# Changing an antibody Fv against a DUF7831 domain-containing protein

The target is a DUF7831 domain-containing protein: MNNRKKSKILIFNGFWTEKDVLNFPRGLFVYGDNDAQFGKGGQAIIRDLSNTIGLSTKKYPTHDKNSYYTDKEYEQNIVKINKGIQNIITKSKKYDYVVLPRDGFGTGLSKLPEKAPKTFKYLCEQIEILKQNL

The starting Fv, with each chain numbered sequentially, is: VH: EVQLVQSGAEVKKPGESLKISCKGSGYTFTSHSIGWVRQMPGKGLEWMGIIRPNNGRTRYSPSFQGQVTISADKSITTAYLQWSSLKASDTAMYYCARDDEGRGIYADHWGQGTLVTVSS VL: DIVMTQTPLSSPVTLGQPASISCRSSQSLGDEDADKDLYWLQQRPGQPPRLLIYELSKRASGVPDRFSGSGAGTDFTLKISRVEAEDVGVYYCMQDYGIPRTFGGGTKVEIK

A model of the two together, with the target as the first chain:
């Protein structure tokens, strides 16, 4: 009951750097990721730091059509998103805050609004639920 | 200075195991990926696979999946390429190459190569 | 797999003259941003490969400005404006647009 009085959520404006993450060890930074967990493009520039966690929104860091989620795989995509959300909740117990990017997830390199609009809608709904429950 | 130093040439018989190494220095080893490339005698280059030493993740070309094992030991800044049972067709030069994922500059440094000769 | 096809197979060139190497991909490497997934490597005789050009047209450190890369879609070119003796070797294009990463078959530049 007391755990739900104060939001743990902080919104980071702009593009973060590794220094931003190192300077805020009490925060868990959530970055957009790929299923392969390769590359440091976009939000994932921080992936190698300990107070971070990925939320996968694409298959590979590359740019061919096979790298992206599509709504032909909607059921698989929501399973991955659900697991990613649960992993964030679990890891967040070790931190005072969960830090989210202002631009959200899936809109940059993942191109979810274009390539998987149904998946994108689900992701946005789950992020709003996460914000309300932390 | 960034350097990738590979283990020396190997002469083996079919069926033997082998593990060759690529030691990185002059950079933060856990901030980069290491890939392996095969060059068969007189032939071009073939990408075999890659490892991120920081998290141990690997990815293989379909042609090499199940044929080799890529690993790393970050405490000694070394990546490995390994066969459980060599074939004569494994005779080739093997290179390691580094990916600077932070800058998006791939294959930016290469090891000197390790010649592996497999003959009966 | 994305197949990278290089032409010519061999390019004998007189010292001081230009050389041009073509690389063609089996599928488009994207329209605009994905052209940045094309690389060129140089392998001098008896040496490991060396990164020459990254992100289509950017020269790697220490690469002289006589080397230039260009192209779009499926068609890419490496040019050497004035070939020097040290430029002898095999040149490879490489794509990182899709999985797996693949190379062209190579173009041998030699002095005639």
């Amino acid at each position: 009951m007391n755990n739900r009085k104060k939001s743990k959520i902080l919104i980071f404006n702009g593009f973060w750097t590794e220094k931003d993450v190192l300077n805020f060890p009490r925060g868990l930074f959530v970055y957009g990721d790929n299923d392969a967990q390769f590359g440091k493009g976009g939000q994932a520039i921080i992936r190698d730091l300990s107070n971070t966690i990925g939320l996968s929104t694409k298959k590979y860091p590359t740019h061919d059509k096979n790298s992206y989620y599509t709504d032909k795989e909607y059921e698989q995509n929501i399973v991955k998103i659900n697991k990613g959300i649960q992993n964030i909740i679990t890891k967040s117990k070790k931190y005072d805050y969960v830090v989210l990017p202002r631009d959200g997830f899936g809109t940059g390199l993942s191109k979810l609004p274009e390539k998987a609009p149904k998946t994108f809608k689900y992701l946005c709904e789950q992020i709003e639920i996460l914000k309300q429950n932390l | 200075e960034v350097q990738l130093v590979q283990s020396g040439a190997e002469v083996k018989k079919p069926g033997e195991s082998l593990k060759i190494s690529c030691k990185g220095s002059g950079y933060t080893f856990t901030s980069h990926s290491i890939g392996w490339v095969r060059q068969m005698p007189g032939k071009g280059l073939e990408w075999m696979g890659i490892i991120r030493p920081n998290n141990g993740r690997t990815r293989y070309s379909p042609s090499f999946q199940g044929q080799v094992t890529i690993s790393a030991d970050k405490s000694i800044t070394t990546a490995y390429l390994q066969w459980s049972s060599l074939k004569a067709s494994d005779t080739a030069m093997y290179y390691c190459a580094r990916d600077d994922e932070g800058r998006g500059i791939y294959a930016d440094h290469w090891g000197q190569g390790t010649l592996v000769t497999v003959s009966s | 797999d994305i197949v990278m096809t290089q032409t010519p197979l061999s390019s004998p060139v007189t010292l001081g003259q230009p050389a041009s190497i073509s690389c063609r991909s089996s599928q488009s490497l994207g329209d605009e941003d994905a052209d940045k997934d094309l690389y060129w490597l140089q392998q001098r005789p008896g040496q490991p490969p060396r990164l020459l050009i990254y992100e289509l047209s950017k020269r790697a450190s220490g690469v002289p400005d006589r080397f230039s890369g260009s192209g779009a879609g499926t068609d890419f070119t490496l040019k050497i404006s004035r070939v020097e003796a040290e430029d002898v070797g095999v040149y490879y294009c490489m794509q990182d647009y899709g999985i797996p990463r693949t190379f062209g078959g190579g173009t041998k530049v030699e002095i005639k």

All structures and effects described here are computed predictions about the binding interface, not measurements.

## Step 1: heavy-chain T30K and R57Y

Together, heavy-chain T30K and R57Y are expected to reduce affinity greatly. In CDR-H2, Y57 keeps the arginine's packing against target Q37 and F38, reaches A36 and hydrogen-bonds to Q37. However, heavy-chain position 30 loses its faint contact with target D48, and heavy-chain N54 stops packing there. The losses around D48 may outweigh the gains. The starting design remains the template, the best design so far, on which each step builds.

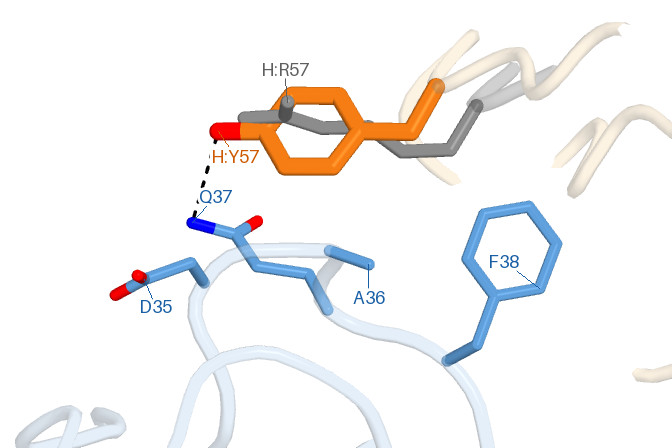
Heavy-chain R57Y beside target D35 to F38, with the old side chain gray, the new one orange and target residues blue. Throughout, dashed lines are the polar contacts of just the one model drawn; only those that persist from model to model count as bonds in the text.

## Step 2: heavy-chain S33F and light-chain I99L

Heavy-chain S33F with light-chain I99L is predicted to bind far worse. In the template, S33 grazes target F38 and I99 rests against target Y60. Phenylalanine may be too large for the serine's space, but the variant cannot be placed reliably, so the cause is uncertain.

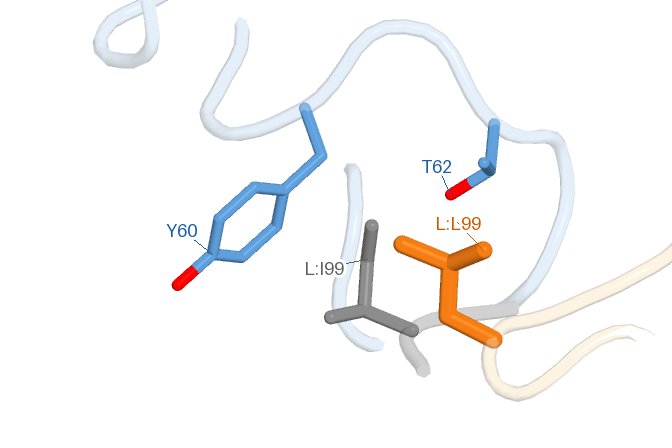
Light-chain I99L near target Y60 and T62.

## Step 3: heavy-chain E101G and light-chain Y97R

Combining heavy-chain E101G with light-chain Y97R is predicted to be very harmful. E101 lies against target G39 and K40 and hydrogen-bonds to the G39 backbone, while Y97 packs and pairs backbones with target H63 and D64. No dependable binding mode emerges for the variant, perhaps because both CDR3 loops are disturbed at once.

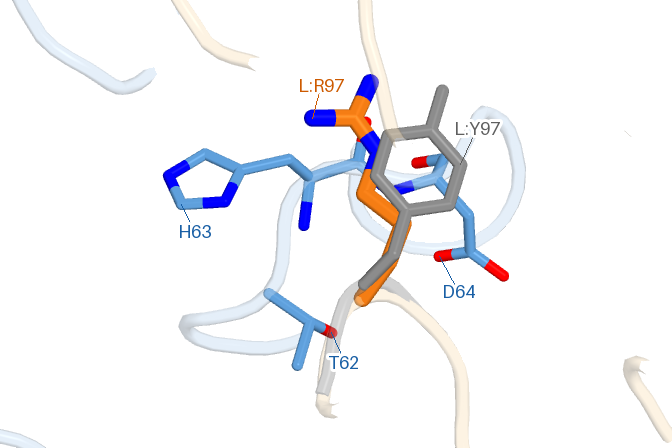
Light-chain Y97R overlaid on the template's pose, with target T62, H63 and D64.

## Step 4: heavy-chain N55S and G102S

Heavy-chain N55S and G102S are expected to enhance affinity greatly. In CDR-H3, G102 only brushes target K40 and I45, whereas serine, with its small hydroxyl side chain, hydrogen-bonds to K40. S55 gives up a marginal contact with target Q37. The new bond is a plausible cause, although neither change is tested alone. Both enter the template.

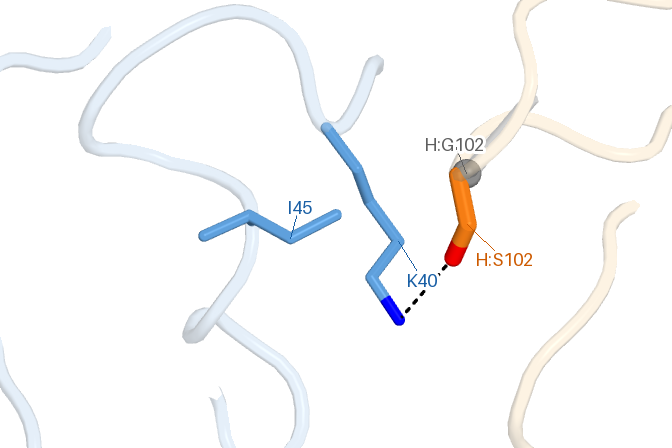
Heavy-chain G102S beside target K40 and I45.

## Step 5: heavy-chain I50W and E101Y

With heavy-chain I50W and E101Y, the Fv is expected to be a much weaker binder. I50 sits against target F38, and E101 against neighboring G39 and K40. Large aromatic rings may crowd this target loop, though there is no trustworthy model of the complex to show it.

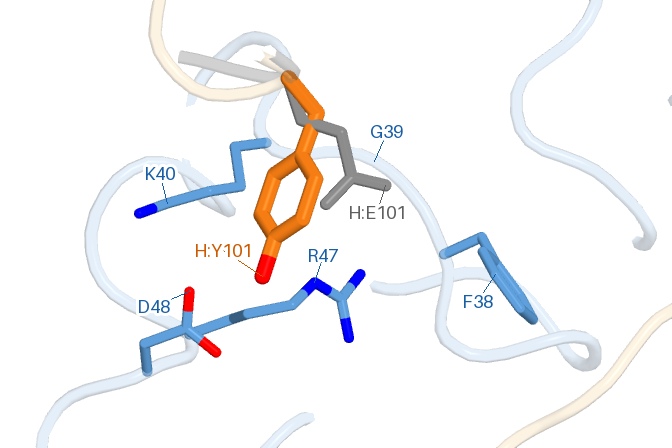
Heavy-chain E101Y overlaid on the template's pose, near target F38, G39 and K40.

## Step 6: light-chain G98A and P100T

Light-chain G98A and P100T are predicted to be helpful. In CDR-L3, G98 only skims target T62 and D64, while alanine adds a methyl group and packs against D64. Position 100 makes no lasting target contact as either residue. The benefit could come from the packing or from altered loop flexibility after replacing glycine and proline. Both changes join the template.

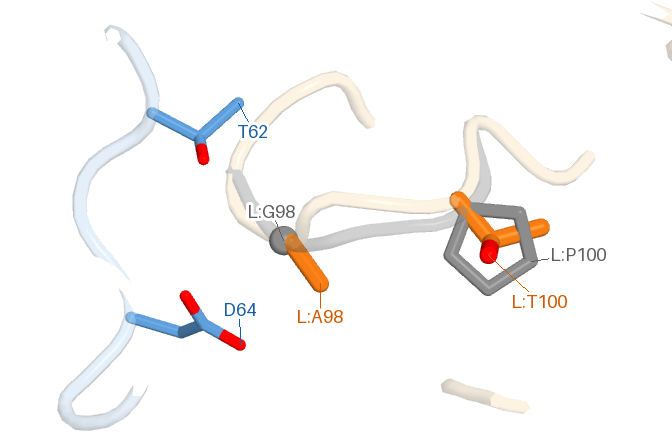
Light-chain G98A and P100T with target T62 and D64.

## Step 7: heavy-chain S31P and R59T

Heavy-chain S31P and R59T are expected to reduce affinity sharply. The long R59 side chain lies against target F38, which threonine hardly reaches. Position 31 stays at the fringe of target K40 and D48. Light-chain I99 gains a backbone hydrogen bond to target T62, but heavy-chain S102 loses its bond to K40, suggesting a looser hold on the loop carrying F38 and K40.

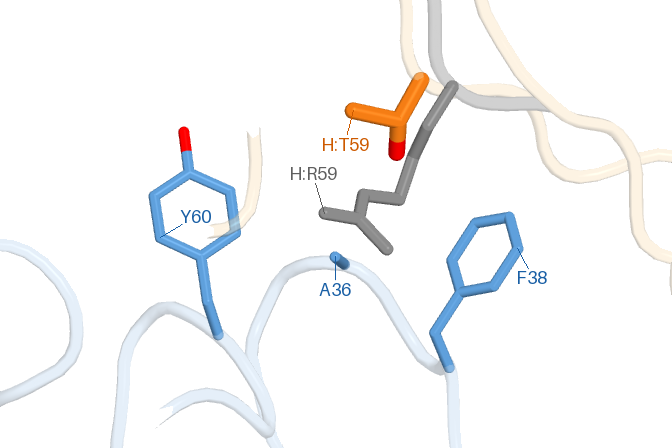
Heavy-chain R59T among target A36, F38 and Y60.

## Step 8: heavy-chain R52N and light-chain Y97F

The variant with heavy-chain R52N and light-chain Y97F is predicted to bind much worse. R52 packs against target F38 and R47 and forms a salt bridge with D48. The shorter, neutral asparagine leaves R47 and offers D48 only a hydrogen bond, and the CDR-H3 bonds to target G39 and K40 disappear. F97 preserves the backbone pairing but lacks tyrosine's additional bond to the target H63 backbone. Either change could contribute.

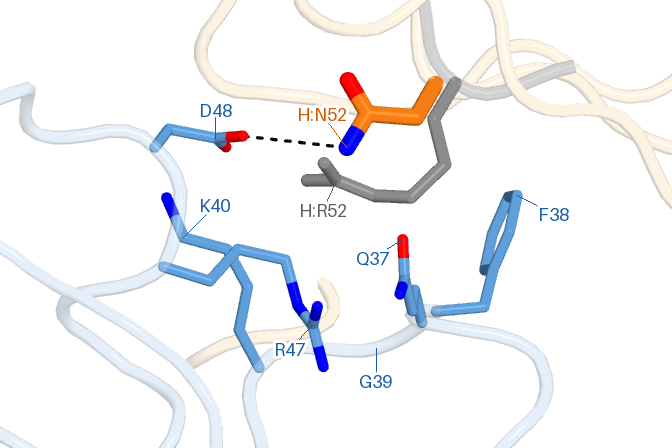
Heavy-chain R52N near target F38, R47 and D48.

## Step 9: heavy-chain E101D and light-chain I99T

Heavy-chain E101D with light-chain I99T is predicted to be harmless, with no clear gain. D101 still meets target K40 but loses its packing and hydrogen bond at G39, so that bond appears dispensable. Threonine, branched like isoleucine, maintains the contact with target Y60. The template stays as it is.

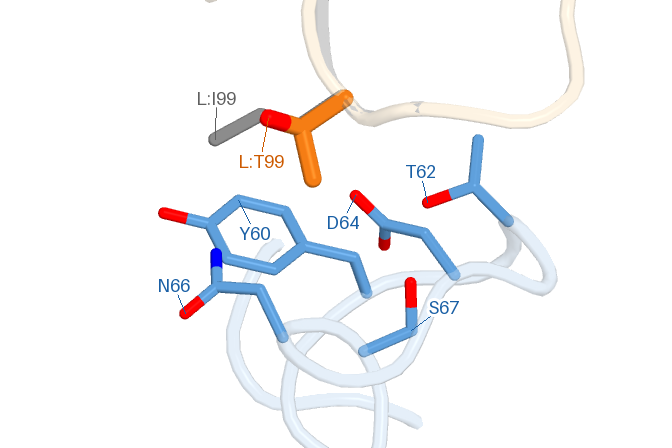
Light-chain I99T beside target Y60, T62 and D64.

## Step 10: heavy-chain I51N and S102M

Heavy-chain I51N and S102M are expected to give a weaker binder. Methionine reaches target E18 and I45 but sacrifices the serine's hydrogen bond to K40, which supports a role for that bond. Position 51 scarcely meets target F38 in either form, although a polar residue there might unsettle CDR-H2.

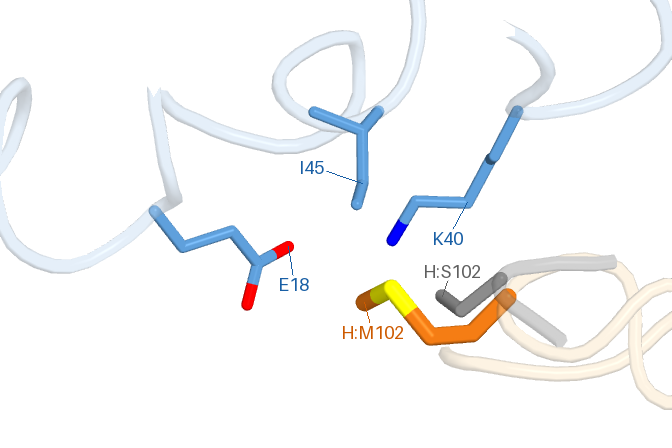
Heavy-chain S102M with target E18, K40 and I45.

## Step 11: light-chain L56G and A98S

Light-chain L56G and A98S are expected to leave affinity about the same. Position 56 has no persistent target contact before or after, and S98 rests against target D64 as alanine does. Either small side chain seems to fit, and neither change is carried forward.

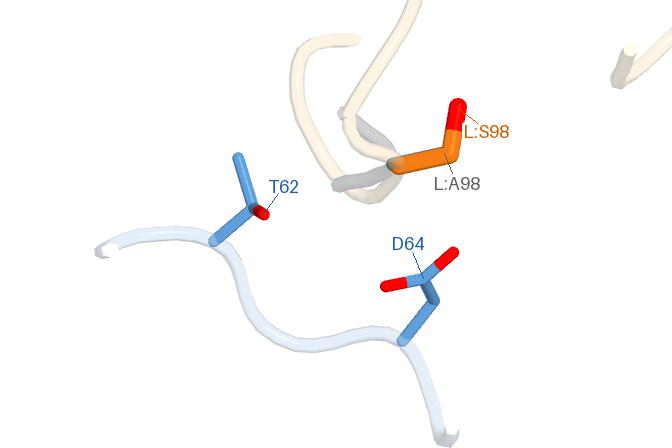
Light-chain A98S near target T62 and D64.

## Step 12: heavy-chain R52Y and light-chain I99Q

Pairing heavy-chain R52Y with light-chain I99Q is predicted to be severely harmful. Tyrosine cannot reproduce the salt bridge to target D48, and glutamine replaces a nonpolar partner of target Y60. These explanations remain tentative because the variant's position on the target is unresolved.

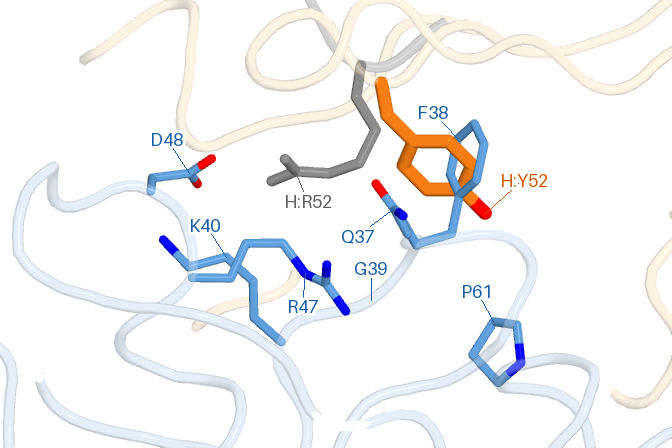
Heavy-chain R52Y overlaid on the template's pose, with target F38, R47 and D48.

## Step 13: heavy-chain R52N and light-chain A34T

Heavy-chain R52N with light-chain A34T is predicted to bind far worse. Again the salt bridge to target D48 becomes a hydrogen bond, and the CDR-H3 bonds to G39 and K40 vanish. T34 loses a glancing contact with target H63, while light-chain D35 gains packing there. The repeated pattern points toward R52N.

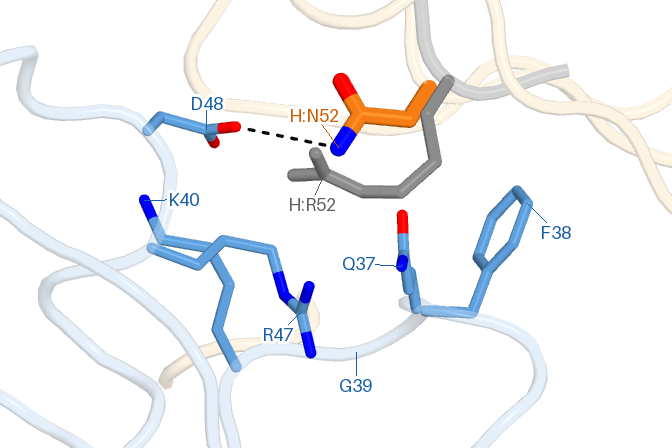
Heavy-chain R52N beside target G39, K40 and D48.

## Step 14: light-chain D96P and Y97D

Light-chain D96P and Y97D are expected to reduce affinity. D97 still bonds to target H63 but loses both packing and backbone pairing with target D64, possibly because the acidic side chains repel. P96, like the aspartate before it, only grazes target T62. A new salt bridge from light-chain D31 to target K111 apparently fails to compensate.

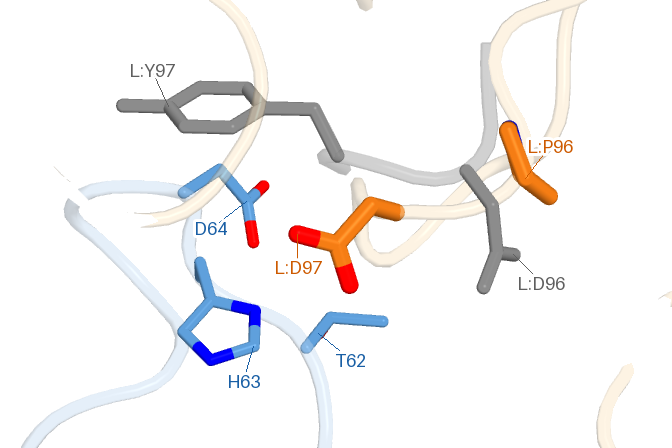
Light-chain D96P and Y97D with target T62, H63 and D64.

## Step 15: heavy-chain S31R and E101D

Heavy-chain S31R and E101D are predicted to be roughly neutral. Unlike the peripheral serine, R31 packs against target E18 and D48 and forms a salt bridge with E18. It also approaches the positive target K40, which may cancel the benefit. D101 again keeps K40 and lets go of G39. The template is retained.

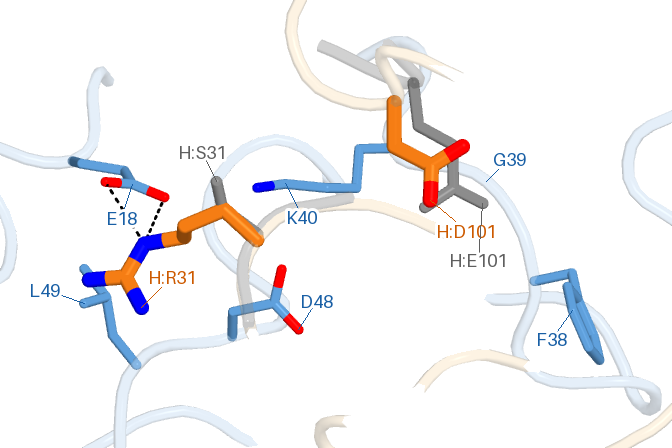
Heavy-chain S31R and E101D near target E18, G39, K40 and D48.

## Step 16: heavy-chain R52N and light-chain I99F

The Fv bearing heavy-chain R52N and light-chain I99F is expected to be a far weaker binder. F99 extends beyond target Y60 to A36, F38, P61 and T62. N52, however, makes only a hydrogen bond to target D48, and the CDR-H3 bonds to G39 and K40 are lost again. Broader packing does not appear to make up for the arginine.

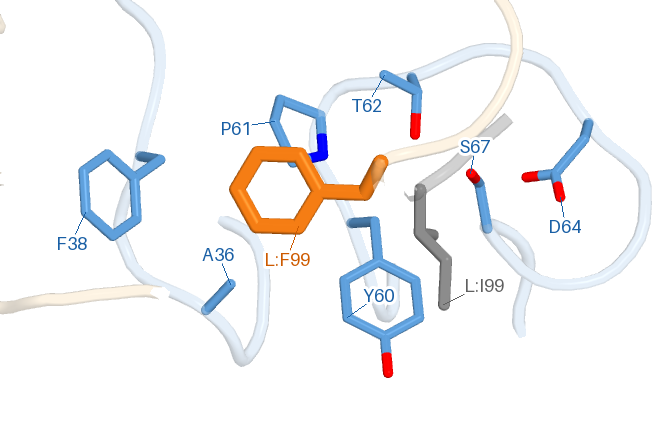
Light-chain I99F among target A36, F38, Y60, P61 and T62.

## Step 17: heavy-chain R52I and light-chain Y97L

Heavy-chain R52I and light-chain Y97L are predicted to be very harmful. These aliphatic side chains can supply neither the salt bridge to target D48 nor the side-chain bond to the target H63 backbone. That may explain the result, but the modelled complex is too uncertain to reveal new contacts.

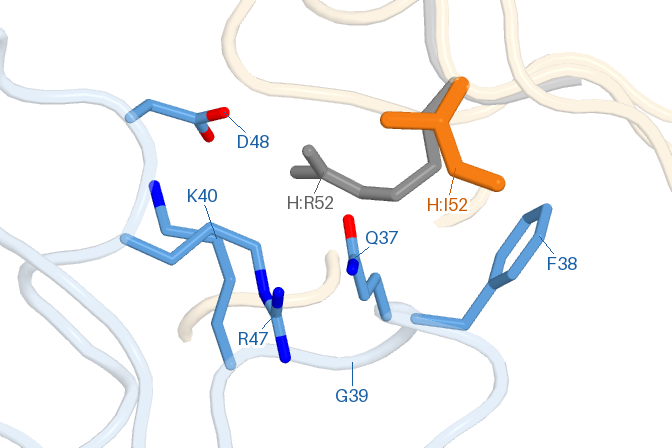
Heavy-chain R52I overlaid on the template's pose, near target F38, R47 and D48.

## The resulting design

The best design carries heavy-chain N55S and G102S with light-chain G98A and P100T, and has a confidently modelled interface. It is predicted to bind far better than the starting Fv.

Its sequence is: VH: EVQLVQSGAEVKKPGESLKISCKGSGYTFTSHSIGWVRQMPGKGLEWMGIIRPNSGRTRYSPSFQGQVTISADKSITTAYLQWSSLKASDTAMYYCARDDESRGIYADHWGQGTLVTVSS VL: DIVMTQTPLSSPVTLGQPASISCRSSQSLGDEDADKDLYWLQQRPGQPPRLLIYELSKRASGVPDRFSGSGAGTDFTLKISRVEAEDVGVYYCMQDYAITRTFGGGTKVEIK

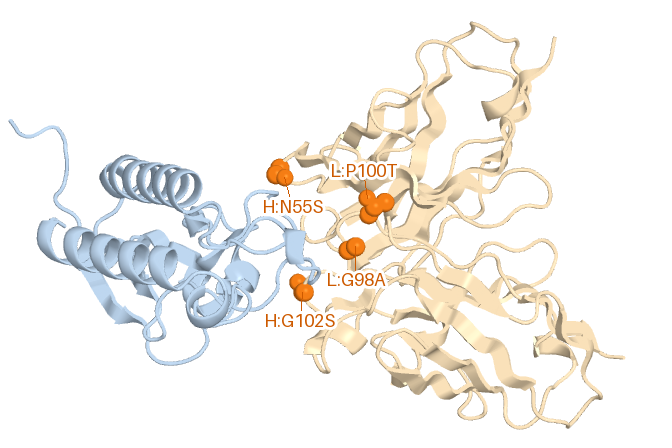
The whole final complex, with the target pale blue, the Fv pale orange and the changed side chains as orange spheres.

## What this target wants from a binder

The predictions favor a heavy chain that surrounds target F38 with I50, R52, R57 and R59. Arginine at 52 appears especially valuable for its salt bridge to target D48, despite the positive K40 and R47 nearby. Every variant replacing it is predicted to bind far worse, although each includes a second change. In CDR-H3, the preference is for serine at 102 bonding to target K40, with either acidic residue at 101.

On the light chain, the predictions favor Y97 along target H63 and D64, D37 bonding to H63, alanine or serine at 98 against D64, and isoleucine or threonine at 99 against target Y60.

They argue against combinations that replace the CDR-H2 arginines or light-chain Y97, or that put bulky rings at heavy-chain 33, 50 or 101. Small additions that preserve the existing interface fare better than new contacts gained at its expense.